# Shaping a nanobody against an HPt domain-containing protein

The target is an HPt domain-containing protein from Chitiniphilus eburneus.

Target sequence: MTRILRCMRVSGRSATNRAIIPQPVASSVTGDFLQRYSEPISKPNSDGAPMPPQPIDAQVIAQEVASVDAMLAQLHVQVGMDLRTELVMAFLPLLQETLRTLPPALEAGDADQVINLSHKLKGAALQLGAERLASGCREIELAGRQGLMGHAESSFGEVRQLSLGLLSGLRAH

Starting nanobody, numbered sequentially along the chain: QVQLVESGGGLVQAGGSLRLSCAASGFTFDILAMYWYRQAPGKEREWVAAIIIKSGRTEYADSVKGRFTISRDNAKNTVYLQMNSLKPEDTAVYYCYVYYGEQYWGQGTQVTVSA

The predicted pose of the binder on its target:
């Protein structure tokens, strides 16, 4: 059984061999950044006080857009034609739907809807190389399945910022 | 767990037709796009066709455009490649492909077009 390098290239081996390239360890970005743009009225110290919400860095958002762009560019090389428009047009409505519908589901404590919406966005994010977004959706989905709606809500902050960044960055001129 | 299974290959004379199938299983969410590739003896694997699953939009390599049609049956989680007006140059192993966090290829199905 021949192993293929993980580089998103489609250099095949045998027909039955899935071209599994181990994901680089650093692909699990430190995407545990907390939500940005909360008022910074925080407890005075770290002596047992909750940490204030942390906005995610604009560089983290830019890196996520670049990860999707790199996946689309690799696909373009492999396919010999640009499928960016088609794939982005399939993806952006899902981002918008999730941004519209996940917050009310979280507020209502509707675990089934939280699981369904986060699972759906996770799948699309994985298919476009939006790895941080996929990781955040996984956290929300797992929290929903465990009935930990506070964790789901707190994990949504990063997902929201990444989603807004992808909506803007994948359409940008 | 994730499996792509191609079928429908065989031997056909030039000008003939075949229909390939790719059954997908083990996915727990909607797939955005599925692809057909082919690999002729001694050549690199090359893209043949793509379908955007939700919209049904299709794209084709220039070498097969007008002769091949990709389609889907979402209830069966299956895509098809209808191949008409086959040429000896179409002889290859045909693979279906999905990216889903990593690359997934089927085992392939042989298509042989005799002169």
């Amino acid at each position: 059984m021949t192993r293929i390098l993980r580089c998103m290239r489609v250099s095949g081996r045998s027909a039955t061999n899935r071209a599994i390239i181990p994901q680089p360890v650093a692909s699990s970005v430190t995407g545990d950044f907390l939500q940005r743009y909360s008022e910074p009225i925080s407890k005075p110290n770290s002596d047992g006080a909750p940490m204030p919400p942390q906005p995610i860095d604009a560089q983290v958002i830019a890196q996520e857009v670049a990860s999707v762009d790199a996946m689309l560019a690799q696909l373009h090389v492999q396919v010999g034609m640009d499928l960016r428009t088609e794939l982005v047009m399939a993806f952006l409505p899902l981002l918008q739907e999730t941004l519209r519908t996940l917050p009310p589901a979280l507020e209502a404590g509707d675990a089934d809807q939280v699981i369904n919406l986060s699972h759906k966005l996770k799948g699309a994010a994985l298919q476009l190389g939006a790895e941080r977004l996929a990781s955040g959706c996984r956290e929300i989905e797992l929290a929903g399945r465990q009935g930990l709606m506070g964790h789901a809500e707190s994990s949504f902050g990063e997902v929201r910022q990444l989603s807004l960044g992808l909506l803007s960055g994948l359409r940008a001129h | 767990q994730v499996q792509l299974v191609e079928s429908g290959g065989g031997l056909v004379q030039a000008g003939g037709s075949l229909r390939l199938s790719c059954a997908a299983s083990g996915f727990t969410f909607d797939i955005l796009a599925m692809y057909w590739y082919r690999q002729a003896p001694g050549k690199e694997r090359e893209w043949v066709a793509a379908i955007i699953i939700k919209s049904g939009r299709t794209e084709y390599a220039d070498s097969v455009k007008g002769r091949f049609t990709i389609s889907r049956d979402n209830a069966k989680n299956t895509v098809y490649l209808q191949m008409n007006s086959l040429k000896p140059e179409d002889t290859a192993v045909y693979y279906c492909y999905v990216y889903y966090g990593e690359q997934y290829w089927g085992q392939g199905t042989q298509v042989t077009v005799s002169a």

All structures and binding effects here are computed predictions, and none has been measured in an experiment.

## CDR1 and CDR3 around target Q127

What happens when the nanobody takes F to N at position 29 and I to Y at position 31? The modelled interaction stays about the same. In CDR1, F29 rests against target H119 and G123, while N29 finds no lasting partner. Y31 presses on target Q127, which I31 only grazes, and binder A33 gains a backbone hydrogen bond to that residue. Gains and losses may cancel, and the starting design is kept.

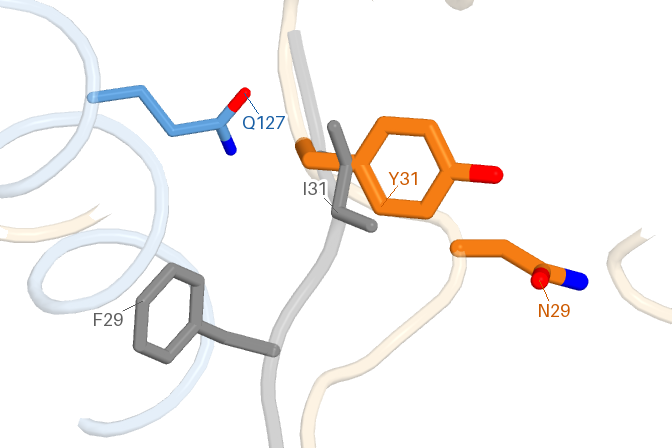
F to N at position 29 and I to Y at position 31 near target Q127, with the old binder laid onto the new pose, old side chains gray, new ones orange and target residues blue. The close-ups each come from a single predicted structure, whose polar contacts are dashed; only those that persist from model to model count as bonds in the text.

How about Y to F at position 35 with Y to G at position 99? Again the modelled interaction hardly changes, so neither is kept. F35 holds the tyrosine's contact with target L75 and adds V79. In CDR3, glycine gives up the ring's packing against target M71, L126 and Q127, though new CDR1 contacts in the shifted pose may compensate.

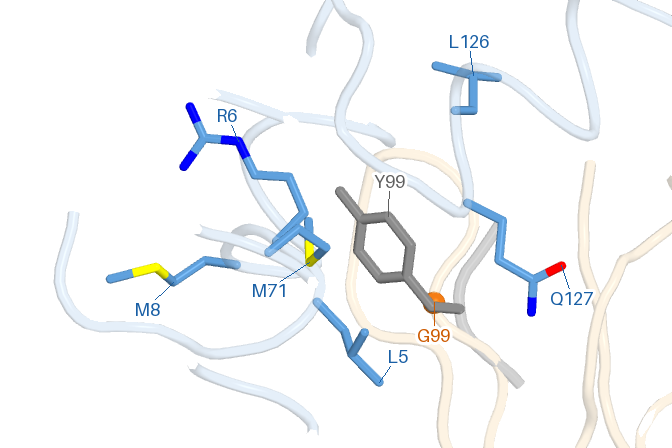
Y to G at position 99, with target M71, L126 and Q127.

What do A to L at position 33 and Y to F at position 100 do? They strengthen the modelled interaction, and this mutant becomes the best design so far. L33 reaches the hydrophobic target L75, whereas alanine only brushes the surface. The ring at binder position 100, now without its hydroxyl, moves from target L126 to Q127. Either mutation could be responsible.

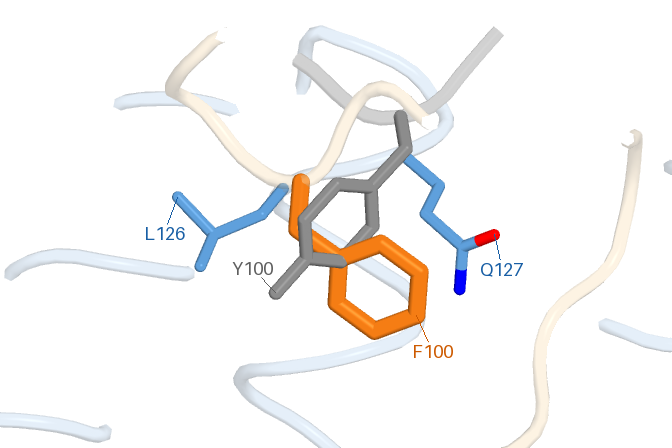
Y to F at position 100, beside target L126 and Q127.

## CDR2 and the start of CDR1

Does it matter if we change T to S at position 28 and A to I at position 50? The modelled interaction gets stronger, and both are carried forward. T28 leans on target H119, while S28 makes a backbone hydrogen bond to it. In CDR2, I50 makes only glancing contact, as alanine does. The benefit may come partly from the shifted pose, in which binder D30 forms a salt bridge with target K120 and binder K54 meets target A90.

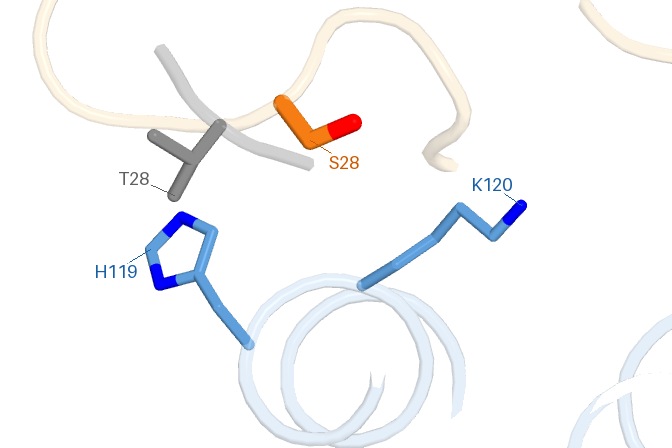
T to S at position 28, with target H119 and K120.

What follows from I to N at position 50 and R to I at position 57? The modelled interaction becomes far weaker, and the mutant is dropped. It cannot be placed reliably on the target, so its contacts are unknown. Isoleucine cannot replace R57's salt bridge to target E86, and a polar asparagine may sit poorly near target L75 and L83.

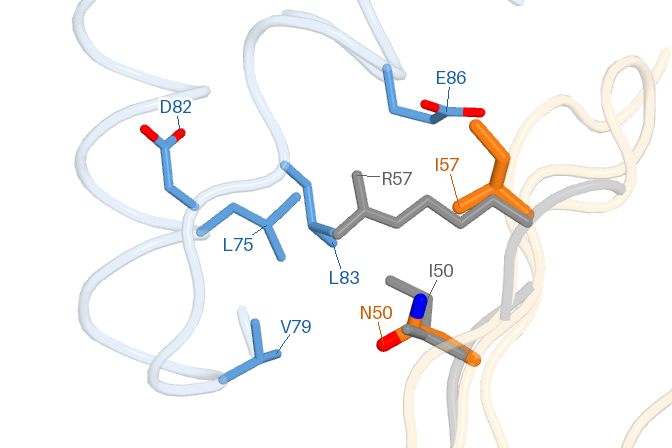
I to N at position 50 and R to I at position 57, laid onto the earlier design's pose near target L75, L83 and E86.

And R to Y at position 57, on its own? This gives a stronger modelled interaction and is kept. Y57 still lies against target E86, but without arginine's salt bridge or its contact with target L83. A broad ring may suit this helix surface better than a flexible charged chain, although the contacts alone do not explain the gain.

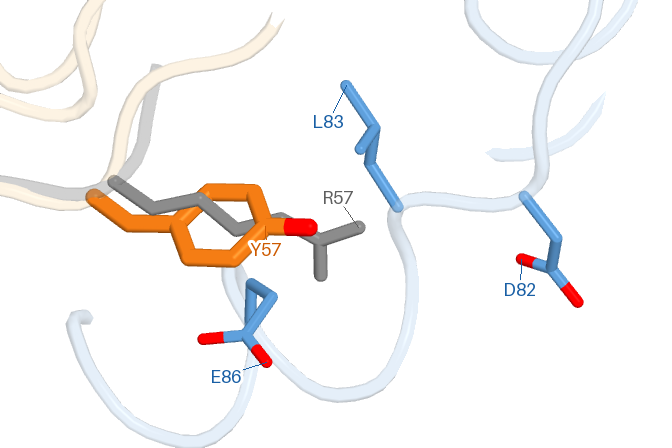
R to Y at position 57, with target D82, L83 and E86.

## CDR1 along the target helix from H119 to L128

How does the design respond to D to W at position 30 and K to N at position 54? Its modelled interaction strengthens, and both mutations stay. W30 trades a salt bridge with target K120 for packing across L94, H119 and K120, plus a backbone hydrogen bond to H119. Tryptophan's large ring is well suited to covering a leucine and the nonpolar stem of a lysine. N54 may also contribute, replacing a salt bridge to target E97 with a hydrogen bond to the backbone of target A90.

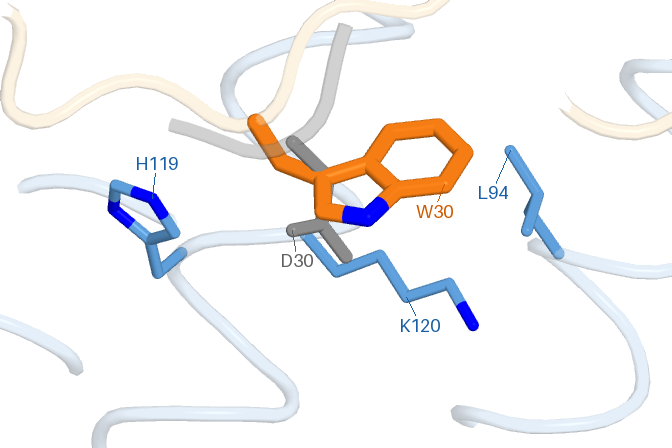
D to W at position 30 near target L94, H119 and K120, with the old binder laid onto the new pose.

What about L to A at position 33 together with Y to D at position 99? The modelled interaction grows stronger, making this the best design so far. The restored A33 keeps a backbone hydrogen bond to target Q127 but loses leucine's packing, and D99 only skims target M71 and Q127, where tyrosine sits closely. Those losses do not explain an improvement. Smaller side chains may let the nanobody settle differently, since its W30 now also reaches target A124.

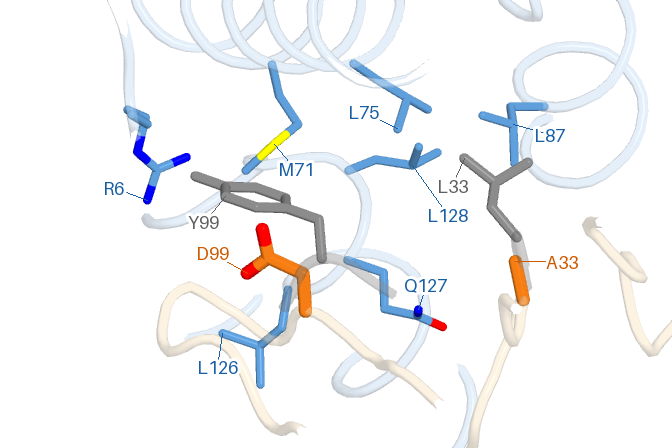
L to A at position 33 and Y to D at position 99, with target M71, L75, L87 and Q127.

Where do G to T at position 26 and W to Q at position 30 lead? To a weaker modelled interaction, so both are discarded. Binder position 26 has no stable contact either way. Q30 still touches target L94 and K120 and gains a backbone hydrogen bond to Q127, but loses H119 and A124. The missing ring is a plausible cause, though replacing glycine could also strain the loop.

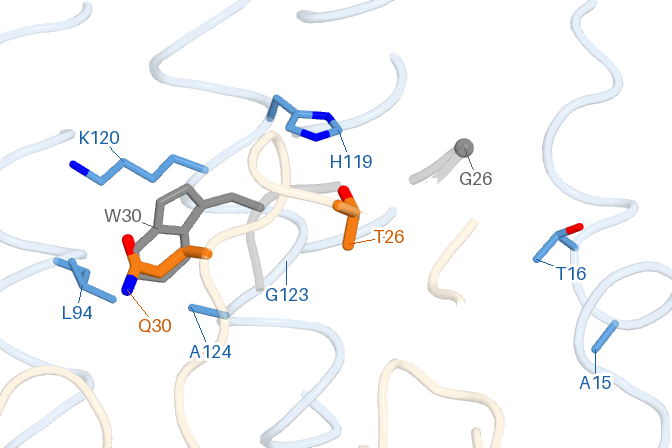
G to T at position 26 and W to Q at position 30, with target L94, H119, K120 and A124.

What comes of S to N at position 28 and Y to F at position 35? The modelled interaction is essentially unchanged, and the best design so far stands. N28 makes the same backbone hydrogen bonds to target H119 and K122 as serine, and F35 covers target L75 as tyrosine does. Neither original hydroxyl appears essential.

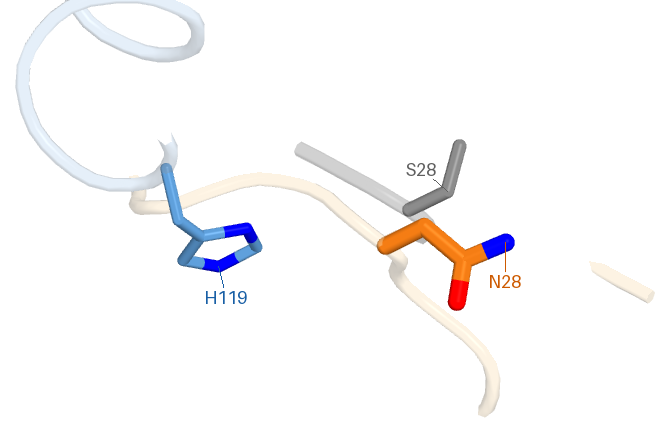
S to N at position 28, beside target H119.

## The three loops and their helix contacts

What is the effect of I to V at position 53 and G to I at position 101? The modelled interaction weakens sharply, and neither is kept. Binder position 53 has no steady partner before or after. G101 lightly touches target R6 and L126, whereas I101 rests on target E131. Despite that new contact, CDR3 may need glycine's small size or backbone freedom.

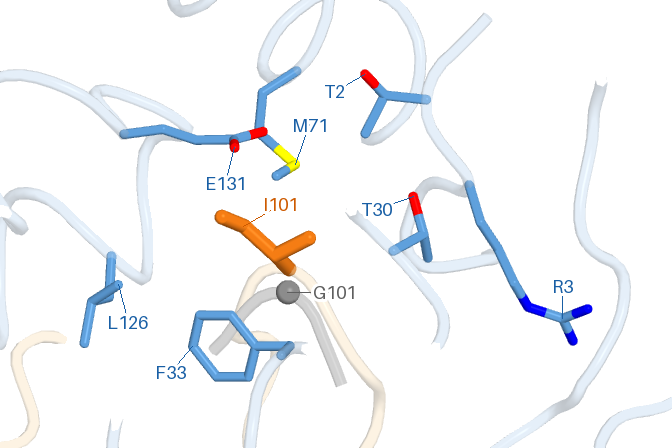
G to I at position 101 near target L126 and E131, with the old binder laid onto the new pose.

How does L to G at position 32 fare alongside G to M at position 101? This mutant has a much weaker modelled interaction and is set aside. No trustworthy pose emerges, so any explanation is tentative. Glycine removes the side chain that sits against target A124 and L128, while methionine again adds bulk to CDR3.

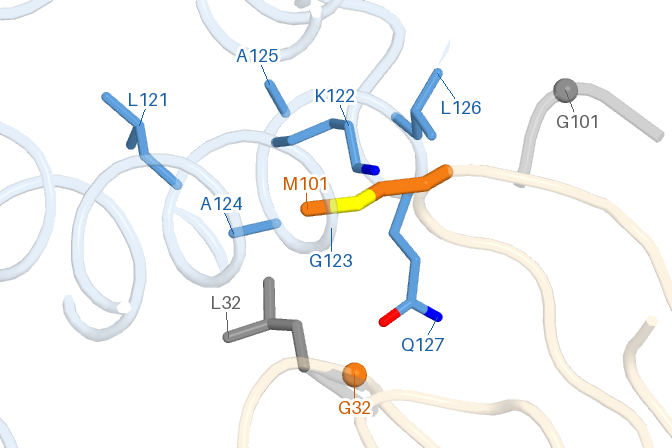
L to G at position 32 and G to M at position 101, laid onto the earlier design's pose near target A124, L126 and Q127.

What if the pair is L to F at position 32 and G to Y at position 101? The modelled interaction gets weaker, so L32 and G101 remain. F32 keeps leucine's contacts and spreads onto target A90, F91 and L94, and Y101 meets target E131. Binder W30, however, loses target A124. The larger ring may crowd its neighbor, or the cost may lie in losing G101.

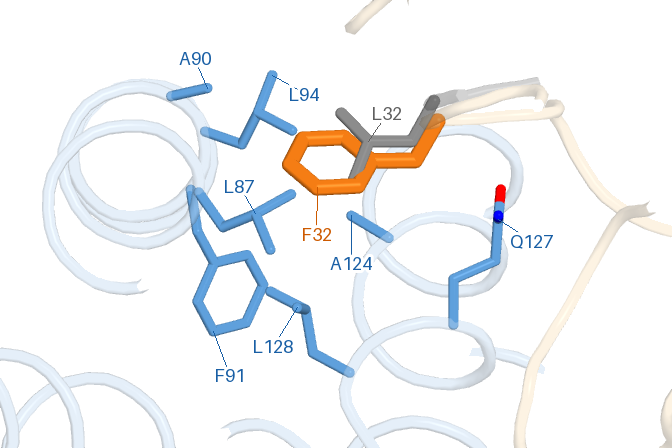
L to F at position 32, among target A90, F91, L94, A124 and L128.

In CDR2, what do I to Y at position 53 and N to R at position 54 bring? A far weaker modelled interaction, and the mutant is dropped. Y53, like isoleucine, finds no lasting contact. R54 lies against target A90 without asparagine's hydrogen bond to its backbone. Binder S28 also loses its bonds to target H119 and K122, suggesting that a change in one loop can unseat another.

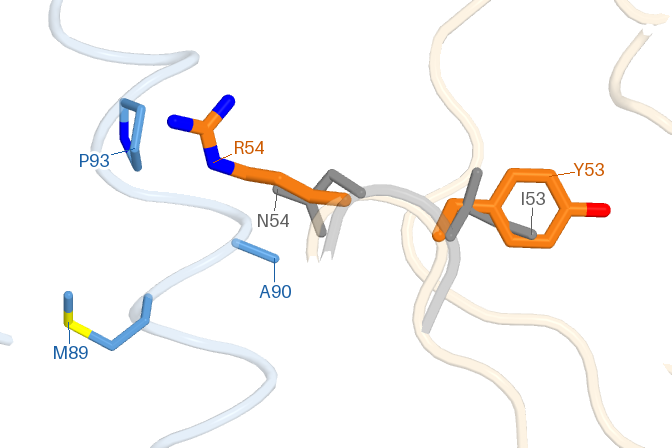
I to Y at position 53 and N to R at position 54 near target M89, A90 and P93, with the old binder laid onto the new pose.

How do W to D at position 30 and Y to L at position 57 play out? They greatly weaken the modelled interaction and are not kept. Of tryptophan's target partners, D30 retains only K120, and binder S28 again loses its hydrogen bonds. L57 touches target E86 just as tyrosine does. The contacts point toward position 30, without ruling out a cost at 57.

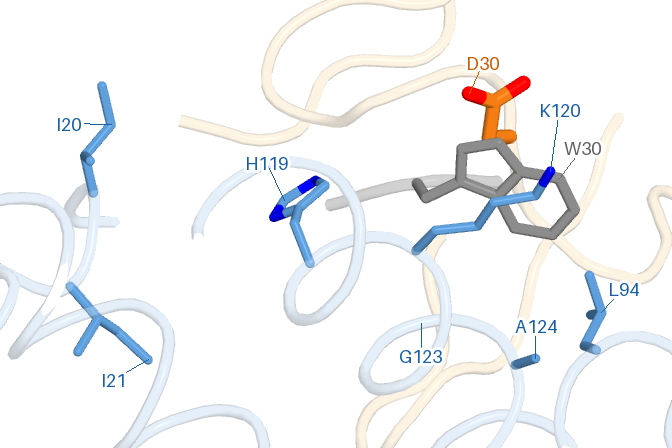
W to D at position 30, with target L94, H119, K120 and A124.

What happens with I to K at position 31 and L to K at position 32? The modelled interaction is far weaker, and both are rejected. The nanobody adopts a different pose in which neither lysine holds the target. Gone are L32's packing against target A124 and L128 and its backbone hydrogen bond to Q127, probably because a charge is costly to bury in that nonpolar patch.

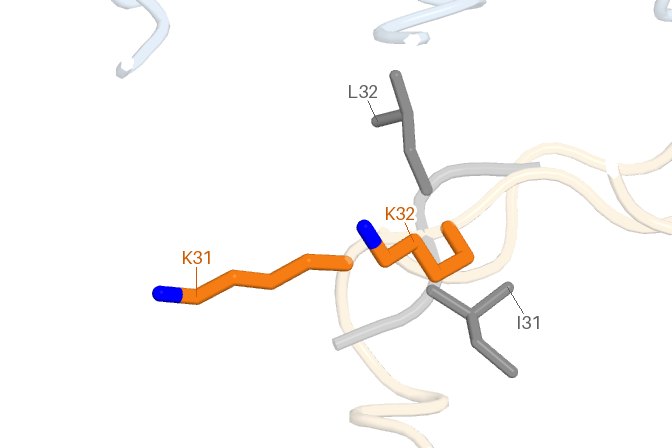
I to K at position 31 and L to K at position 32, with the old binder laid onto the new pose.

What does Y to V at position 35 do alone? It weakens the modelled interaction, so tyrosine stays. V35 loses the contact with target L75, and binder W30 slips off target H119 and A124. Both tyrosine and phenylalanine reach that leucine, so valine is probably too short.

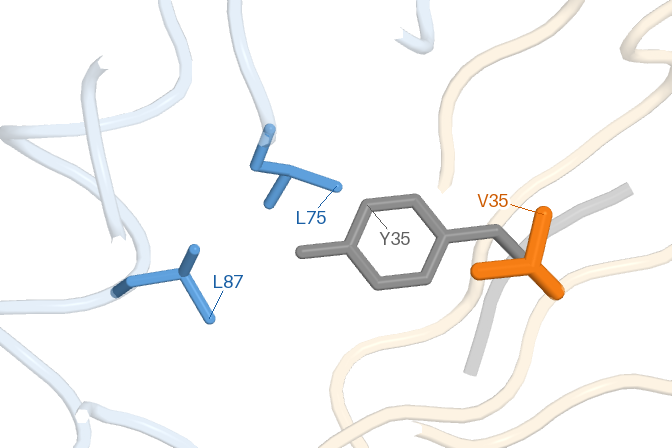
Y to V at position 35, with target L75 and L87.

## The whole interface

The best design overall is the mutant that introduces L to A at position 33 and Y to D at position 99. It differs from the start by S28, W30, I50, N54, Y57, D99 and F100. Its modelled interaction is far stronger, and its interface is predicted with confidence.

Final nanobody: QVQLVESGGGLVQAGGSLRLSCAASGFSFWILAMYWYRQAPGKEREWVAIIIINSGYTEYADSVKGRFTISRDNAKNTVYLQMNSLKPEDTAVYYCYVDFGEQYWGQGTQVTVSA

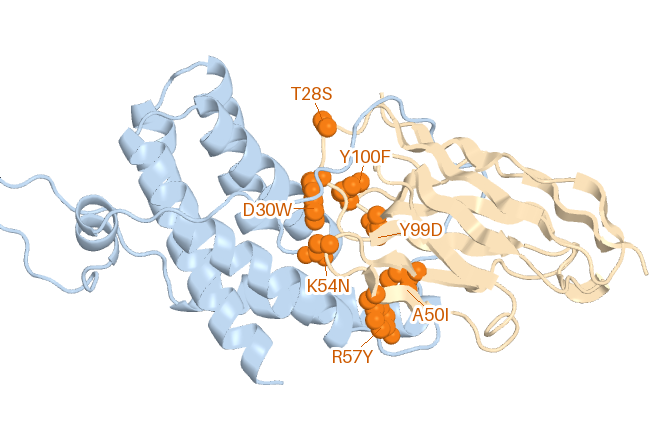
The whole final complex, with the target pale blue, the binder pale orange and side chains that differ from the start as orange spheres.

The predictions favor a CDR1 fitted closely to the target helix from H119 to L128. That means a large aromatic at binder position 30, spanning target L94, H119, K120 and A124, and a medium hydrophobic residue at 32, against target A124 and L128. Backbone hydrogen bonds tie binder positions 28, 30, 32 and 33 to this helix, while binder F29 and F100 lie against target L126.

Elsewhere, they favor an aromatic at binder position 35 to reach target L75, and tyrosine at 57 against target E86. The binder's hydrophobic W47, I50 and I52 cover target V79, M81, L83 and L87, and its short, polar N54 bonds to the backbone of target A90. Salt bridges appear dispensable.

The predictions argue against a short side chain at binder position 35. With less certainty, because the mutations come in pairs, they also discourage losing the ring at 30, placing glycine or a charge at 32, putting arginine at 54, and adding bulk in place of G101.